Biochemist: A lone tryptophan sits among the glutamates of this helical site. The target is a RimI-like ribosomal protein S18 acetylase from Bacillaceae: MEVRQLTANDAEAYWELRLEALKKNPEAFASSYEEAILKDDPIKSTARNMESGATFGAFDKETLVGVITFVRGSGIKVRHKADLFAVYVTPEYRGKGAGRALLSRVIDYAKNQDALLKLSVSVVSTNERAKHLYKSFGFKTVYIEEKALYVQGRFLNEEHMVQYF

The starting design is an 86-residue minibinder: MTEEEKKKLEEEIEKVKKEIKEKYPDIELKIKEKPGKLFLVAKYKGKKYYALLLKYGSNLTPGFKPEEVPEVIKKVIEKIVKKQNQ

A model of the two together, with the target as the first chain:
């Protein structure tokens, strides 16, 4: 399994996995599948977005099976910190090290960024597997956001987790 | 899914594509096959849309059975047309 940073040439594979992710795990995303299927030319906008952040993909041969996105603060007051977003591994590859490999790669990337001091990630409070994985890399919960998402008729809490370098 | 089930699904999809083209002549649609997945790619009034139709080899949900795919295609297309005609 290879983990690498995605480029604009990977935008189609990324968007295809994104559609799966939104359908399979709606609680893991603020955006919705119903909105995604109505986006105009989403591959073009996805390719453009990959220019402004760092998205990493896990590949089984030629197949994209997992992703994680790193977004650094853009202004002088916030460029000491970054957030991880859009973390997903297709179910068939869960428990096989793809999530760990993605997280290891993005954290190595973050440690090589000049003057980056803080990395944050949010996770639905009931996702014990993801929380355990983040904790194993040094993330700690710093607060719980009650009613962070409204999904399928219920409110979900999120844990905001942070690691300092 | 067996080869016979896959062939029957492809035949039903081609029937639905024909029905949609007759109702909305300006629509262009294509079924994109990936390992274990089917996607709808639709172009209508200069805009391009993507939807996941089916994912094999995972727990199926009530709305993601192979036999339901033709109806899912119809529903997605109607949503796209409704959006563009608002």
């Amino acid at each position: 399994m290879e983990v690498r940073q995605l480029t604009a040439n990977d935008a189609e594979a990324y968007w295809e996995l994104r559609l799966e992710a939104l359908k399979k795990n709606p609680e893991a995303f603020a955006s919705s599948y119903e909105e995604a299927i109505l986006k105009d030319d989403p591959i073009k906008s996805t390719a453009r977005n990959m220019e402004s952040g760092a998205t990493f993909g896990a590949f089984d041969k030629e197949t994209l099976v997992g992703v994680i996105t790193f977004v650094r603060g853009s202004g002088i007051k916030v460029r000491h910190k970054a957030d991880l977003f859009a973390v997903y591994v297709t179910p068939e590859y869960r428990g096989k090290g793809a999530g760990r490999a993605l997280l290891s790669r993005v954290i190595d990337y973050a440690k090589n960024q000049d003057a980056l001091l803080k990395l944050s990630v949010s996770v639905v409070s009931t996702n014990e597997r993801a929380k355990h994985l983040y904790k194993s890399f040094g993330f700690k919960t710093v607060y719980i956001e009650e009613k962070a998402l409204y999904v399928q008729g219920r409110f979900l809490n999120e844990e905001h987790m942070v690691q300092y370098f | 899914m067996t080869e016979e089930e896959k062939k029957k699904l492809e035949e039903e999809i081609e029937k639905v594509k024909k029905e949609i083209k007759e109702k909305y002549p300006d629509i262009e649609l294509k079924i994109k096959e990936k390992p274990g997945k089917l996607f709808l790619v639709a172009k209508y009034k200069g805009k391009k849309y993507y939807a996941l139709l089916l994912k094999y080899g995972s727990n199926l949900t009530p709305g993601f059975k192979p036999e339901e795919v033709p109806e899912v295609i119809k529903k997605v297309i109607e949503k796209i047309v409704k959006k563009q005609n608002q």

Structural biologist: That tryptophan is the target's W15. All structures and binding effects here are computed, so they may be mistaken.

Biochemist: Consider the binder mutation F39->H. Does it raise, lower or preserve binding?

Structural biologist: Lowers it, by prediction. F39, on strand 2, lies against the target's E16 and L19. The mutant has no reliable placement, perhaps because polar histidine suits the leucine less well.

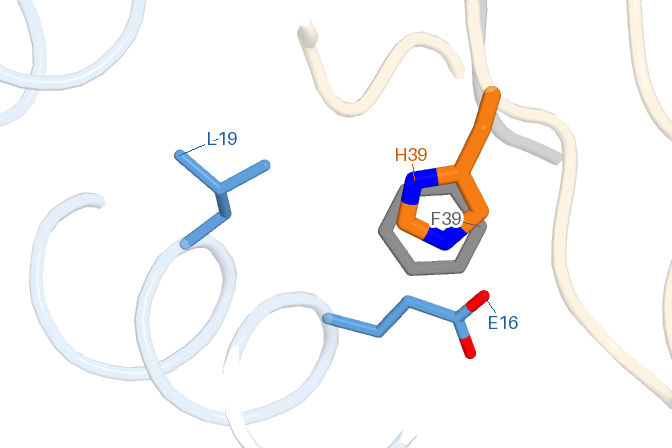
F39->H near target E16 and L19, with the old side chain gray, the new one orange and target residues blue. Dashes in these pictures mark polar contacts in a single prediction; the discussion ignores those that don't recur across predictions.

Biochemist: If we introduce K37->I/K79->E, should we expect improvement?

Structural biologist: No, expect a steep decline. K37 forms a salt bridge with the target's E20, while K79, on helix 2, grazes its L38. The mutant cannot be placed confidently. Losing positive charge beside an acidic site may hurt, but neither mutation is isolated.

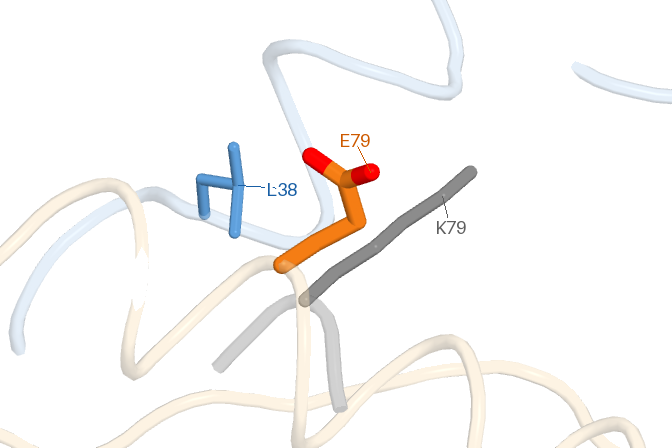
K79->E near target L38.

Biochemist: Should Y49->E go into affinity maturation?

Structural biologist: No, it seems to undermine predicted binding badly. Y49, on strand 3, rests against the target's L38 and K39. Glutamate leaves the binding mode uncertain; it probably covers less surface and repels the target's nearby D40.

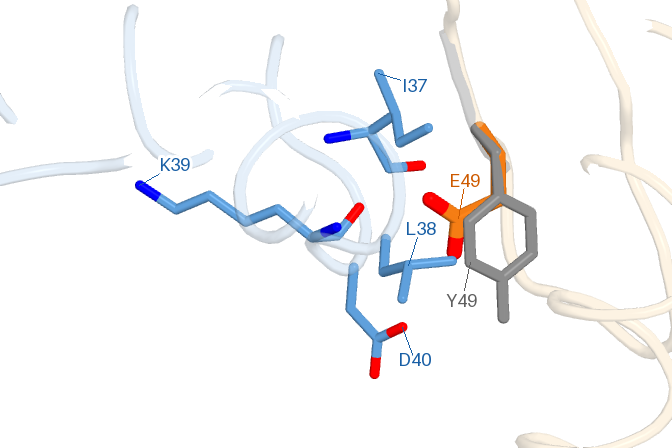
Y49->E near target I37, L38, K39 and D40.

Biochemist: What does A51->F do to binding?

Structural biologist: Lowers it sharply in the prediction. A51 sits against the target's I37, and with phenylalanine no dependable complex emerges, suggesting there is no room for a ring. The starting design remains the parent.

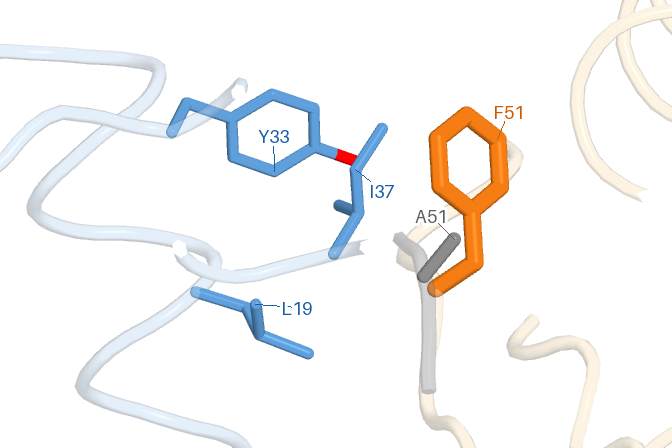
A51->F near target L19, Y33 and I37.

Biochemist: Should we expect improvement from N59->Q/F64->I?

Structural biologist: Yes, a large one is expected, and this becomes the parent. Both loop positions loosen their hold: N59 brushes the target's K24 while Q59 has no lasting partner, and I64 only skims the target's K23, where F64 rested. Y49 gains a hydrogen bond to the target's D40, and K83 stops leaning on its L38. These shifts hardly explain so large a gain.

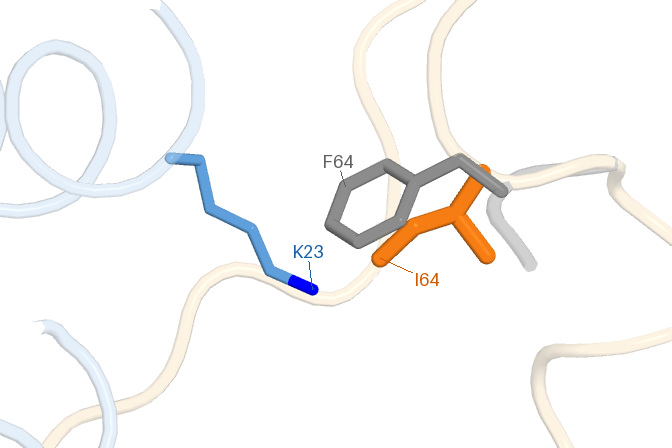
F64->I near target K23.

Biochemist: Is K34->R worth including?

Structural biologist: Yes, it appears to boost predicted binding, and we keep it. On strand 1, lysine pairs with the target's E16; arginine bridges both E12 and E16, although the binder's K32 lets go of E16. The broad guanidinium group probably suits glutamates a helical turn apart.

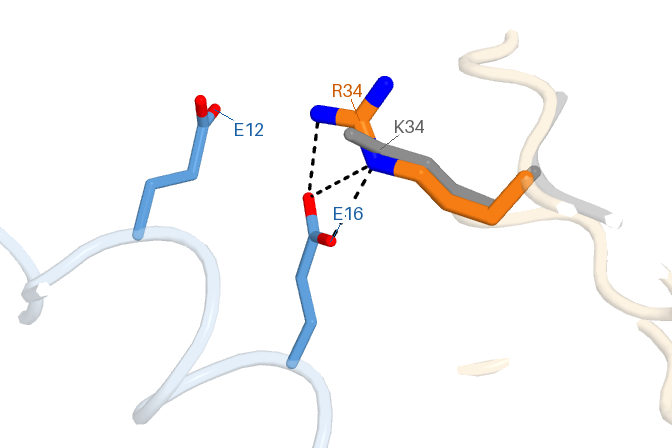
K34->R near target E12 and E16.

Biochemist: Consider R34->K/K79->F. Which way does binding move?

Structural biologist: Far down, by prediction. Lysine gives up the target's E12. F79 gains contact with target E34, I37 and L38, but K47 loses its salt bridge to target D41. The previous round suggests the reversion costs something; phenylalanine's share is unclear.

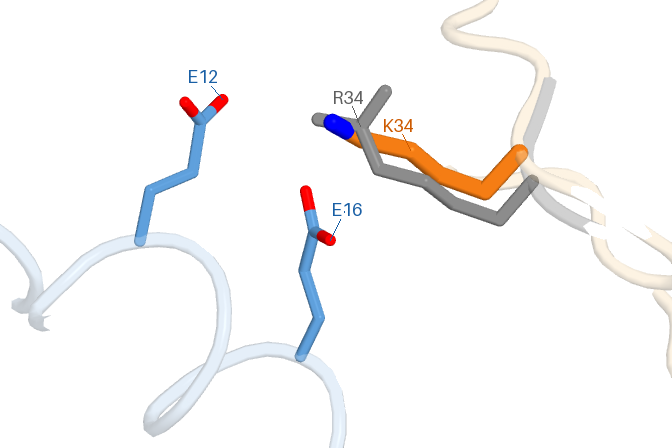
R34->K near target E12 and E16.

Biochemist: If we introduce K48->H, should the binder improve?

Structural biologist: No, expect no meaningful change, so the parent stays. Position 48 holds the target's D41 through its backbone, which may make the side chain secondary. Histidine adds a hydrogen bond to D41, and S58 gains one to target E92, without evident benefit.

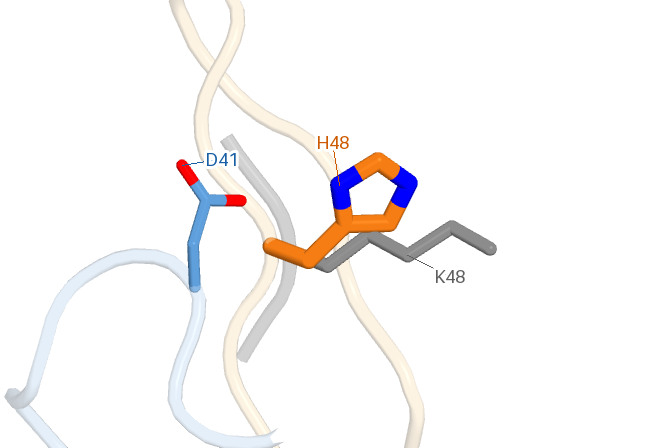
K48->H near target D41.

Biochemist: Should K47->V/Y50->K/T61->V go forward?

Structural biologist: No, together they seem to weaken modelled binding. V47 still touches the target's D40 but loses the D41 salt bridge. Y50 nestles against target W15, P42 and I43, whereas K50 turns toward L19 and pairs with E12 and E16. Position 61 moves from target P91 to K24. No single mutation can take the blame.

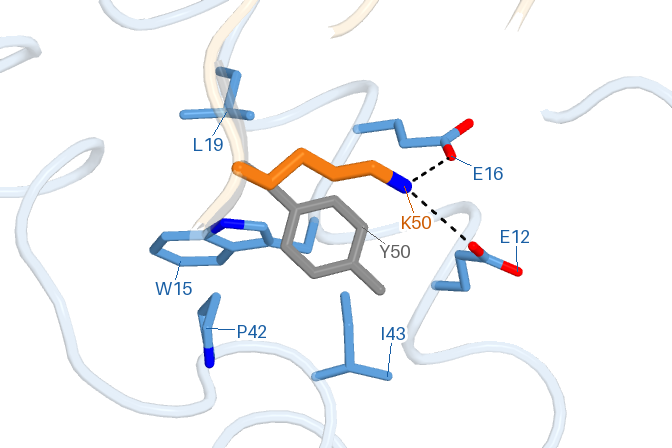
Y50->K near target E12, W15, E16, L19, P42 and I43.

Biochemist: Does Y49->T raise, lower or preserve binding?

Structural biologist: Lowers it greatly, the prediction says. Tyrosine spans the target's L38, K39 and D40 and hydrogen-bonds to D40; threonine reaches only L38. Neighboring K47 and K48 each lose a bond to target D41. Threonine is probably too short to support this loop.

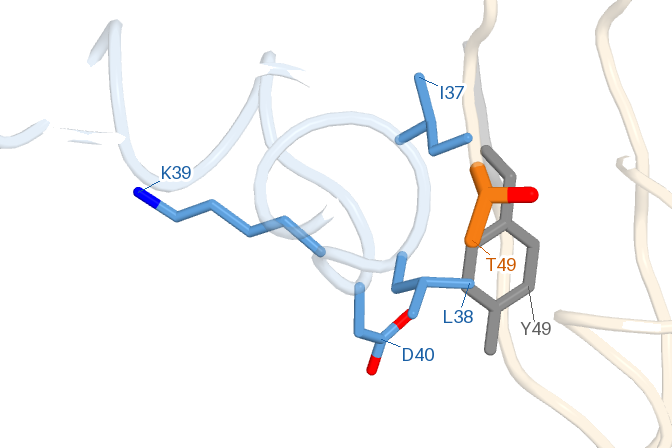
Y49->T near target I37, L38, K39 and D40.

Biochemist: Would we expect improvement from K48->H/Y49->R?

Structural biologist: No, expect about the same binding, and no new parent. H48 keeps the backbone bonds. R49 lies along the target's L38, hydrogen-bonds to its backbone and pairs with D40, though K47 loses its bridge to D41. Length and a hydrogen-bond donor, rather than a ring, appear to matter at 49.

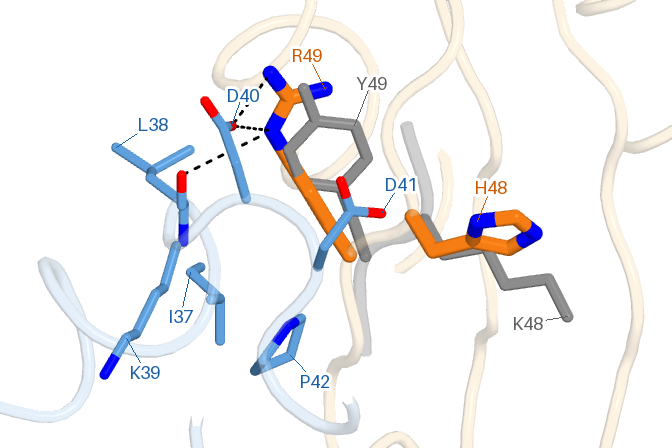
K48->H/Y49->R near target I37, L38, K39, D40, D41 and P42.

Biochemist: Does R34->K/F39->K belong in affinity maturation?

Structural biologist: No, predicted binding suffers severely, and the mutant has no trustworthy placement. It replaces both the arginine bridging target E12 and E16 and the ring covering L19. That fits earlier rounds at these positions, though their shares cannot be separated.

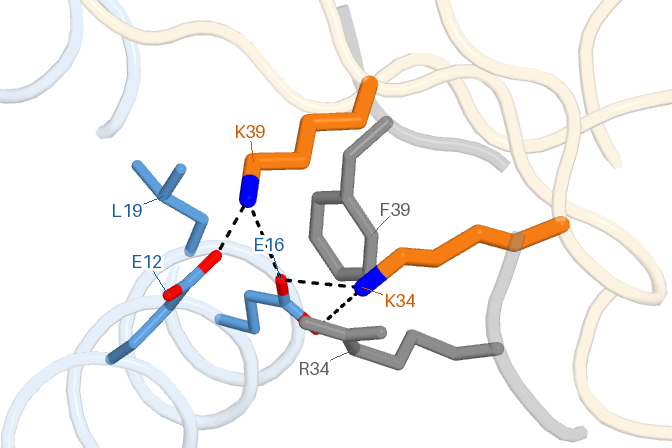
R34->K/F39->K near target E12, E16 and L19.

Biochemist: Consider K48->H/T61->S/I64->E. What happens to binding?

Structural biologist: It rises in the prediction, making this the parent. H48 adds a hydrogen bond to the target's D41, S61 leaves its P91, and E64 trades a glancing contact with K23 for a salt bridge to K24. L52 gains a backbone hydrogen bond to target K23. Since H48 alone changes little, the loop mutations are plausible contributors.

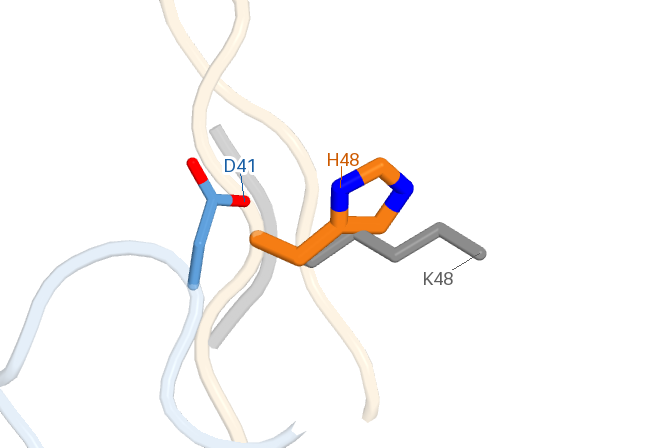
K48->H near target D41.

Biochemist: If we introduce H48->E/Y50->K, is improvement likely?

Structural biologist: No, little change is expected, and the parent stands. E48 keeps the backbone bonds to the target's D41. K50 again exchanges target W15, P42 and I43 for E12, E16 and L19, while S58 and L60 pick up target E92 and P91. Tyrosine thus looks replaceable here, perhaps because salt bridges offset the lost packing.

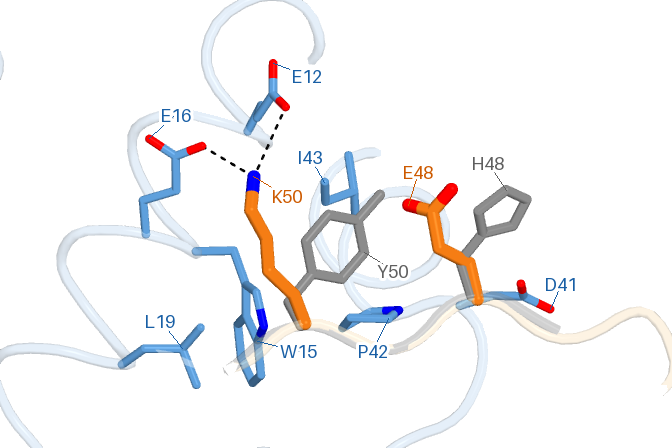
H48->E/Y50->K near target E12, W15, E16, L19, D41, P42 and I43.

Biochemist: Should L52->K be taken forward?

Structural biologist: No, it seems to reduce predicted binding. L52 touches the target's E20 and bonds through its backbone to K23 and Y33. Lysine adds contact with L19 but loses the K23 bond and forms no salt bridge with E20. The binder's E64 also releases target K24. A charge may be unwelcome so near those lysines.

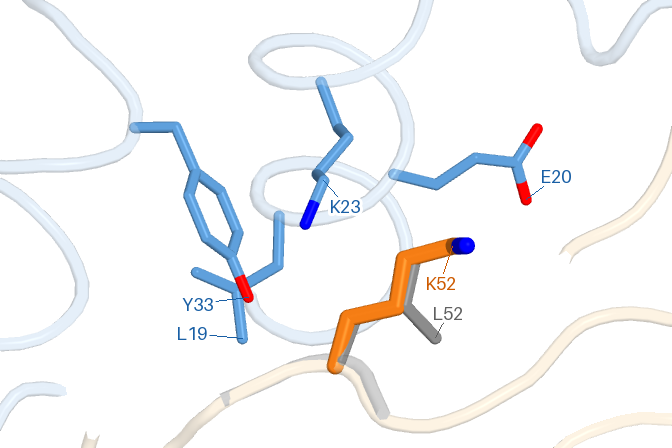
L52->K near target L19, E20, K23 and Y33.

Biochemist: And Y56->L/E64->D: higher, lower or unchanged binding?

Structural biologist: Higher, by prediction, and we keep both. Neither residue at 56 holds the target steadily, and D64 retains the bridge to target K24. S58 and L60 engage target E92 and P91. The loop may settle better, but those contacts also appear with H48->E/Y50->K without a gain, so the cause is uncertain.

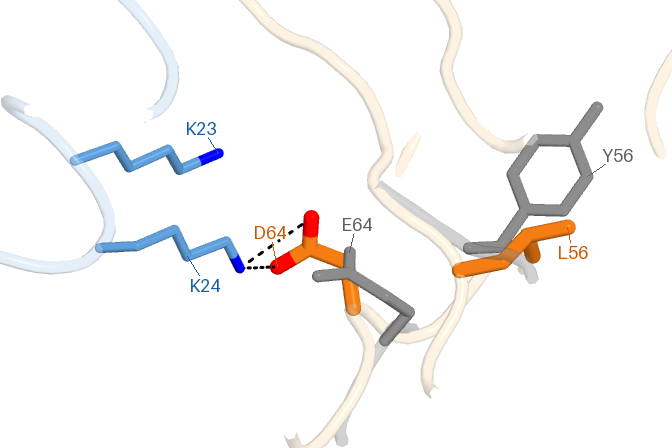
Y56->L/E64->D near target K23 and K24.

Biochemist: Which design comes out best overall?

Structural biologist: This one, with a confidently modelled interface and far better predicted binding than the start. It carries K34->R/K48->H/Y56->L/N59->Q/T61->S/F64->D: MTEEEKKKLEEEIEKVKKEIKEKYPDIELKIKERPGKLFLVAKYKGKHYYALLLKLGSQLSPGDKPEEVPEVIKKVIEKIVKKQNQ

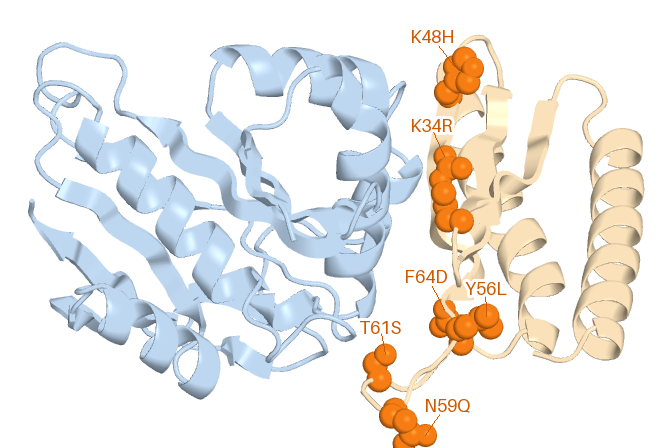
The final complex, with the target pale blue, the binder pale orange and side chains that differ from the start as orange spheres.

Biochemist: So what does this target want from a binder?

Structural biologist: The predictions favor positive charges facing its E12, E16 and E20, especially arginine at binder position 34, supported by K32 and K37. They favor phenylalanine at 39 over the target's L19.

Along strand 3, they favor backbone bonding from 48 to target D41, a long donor such as tyrosine or arginine at 49, a small residue at 51 and leucine at 52. Tyrosine at 50 covers target W15, though lysine can be tolerated. In the loop, the better designs set an acid at 64 against target K24.

They disfavor histidine or lysine at 39, glutamate or threonine at 49, a bulky ring at 51 and lysine at 52. Added contacts alone do not assure stronger predicted binding.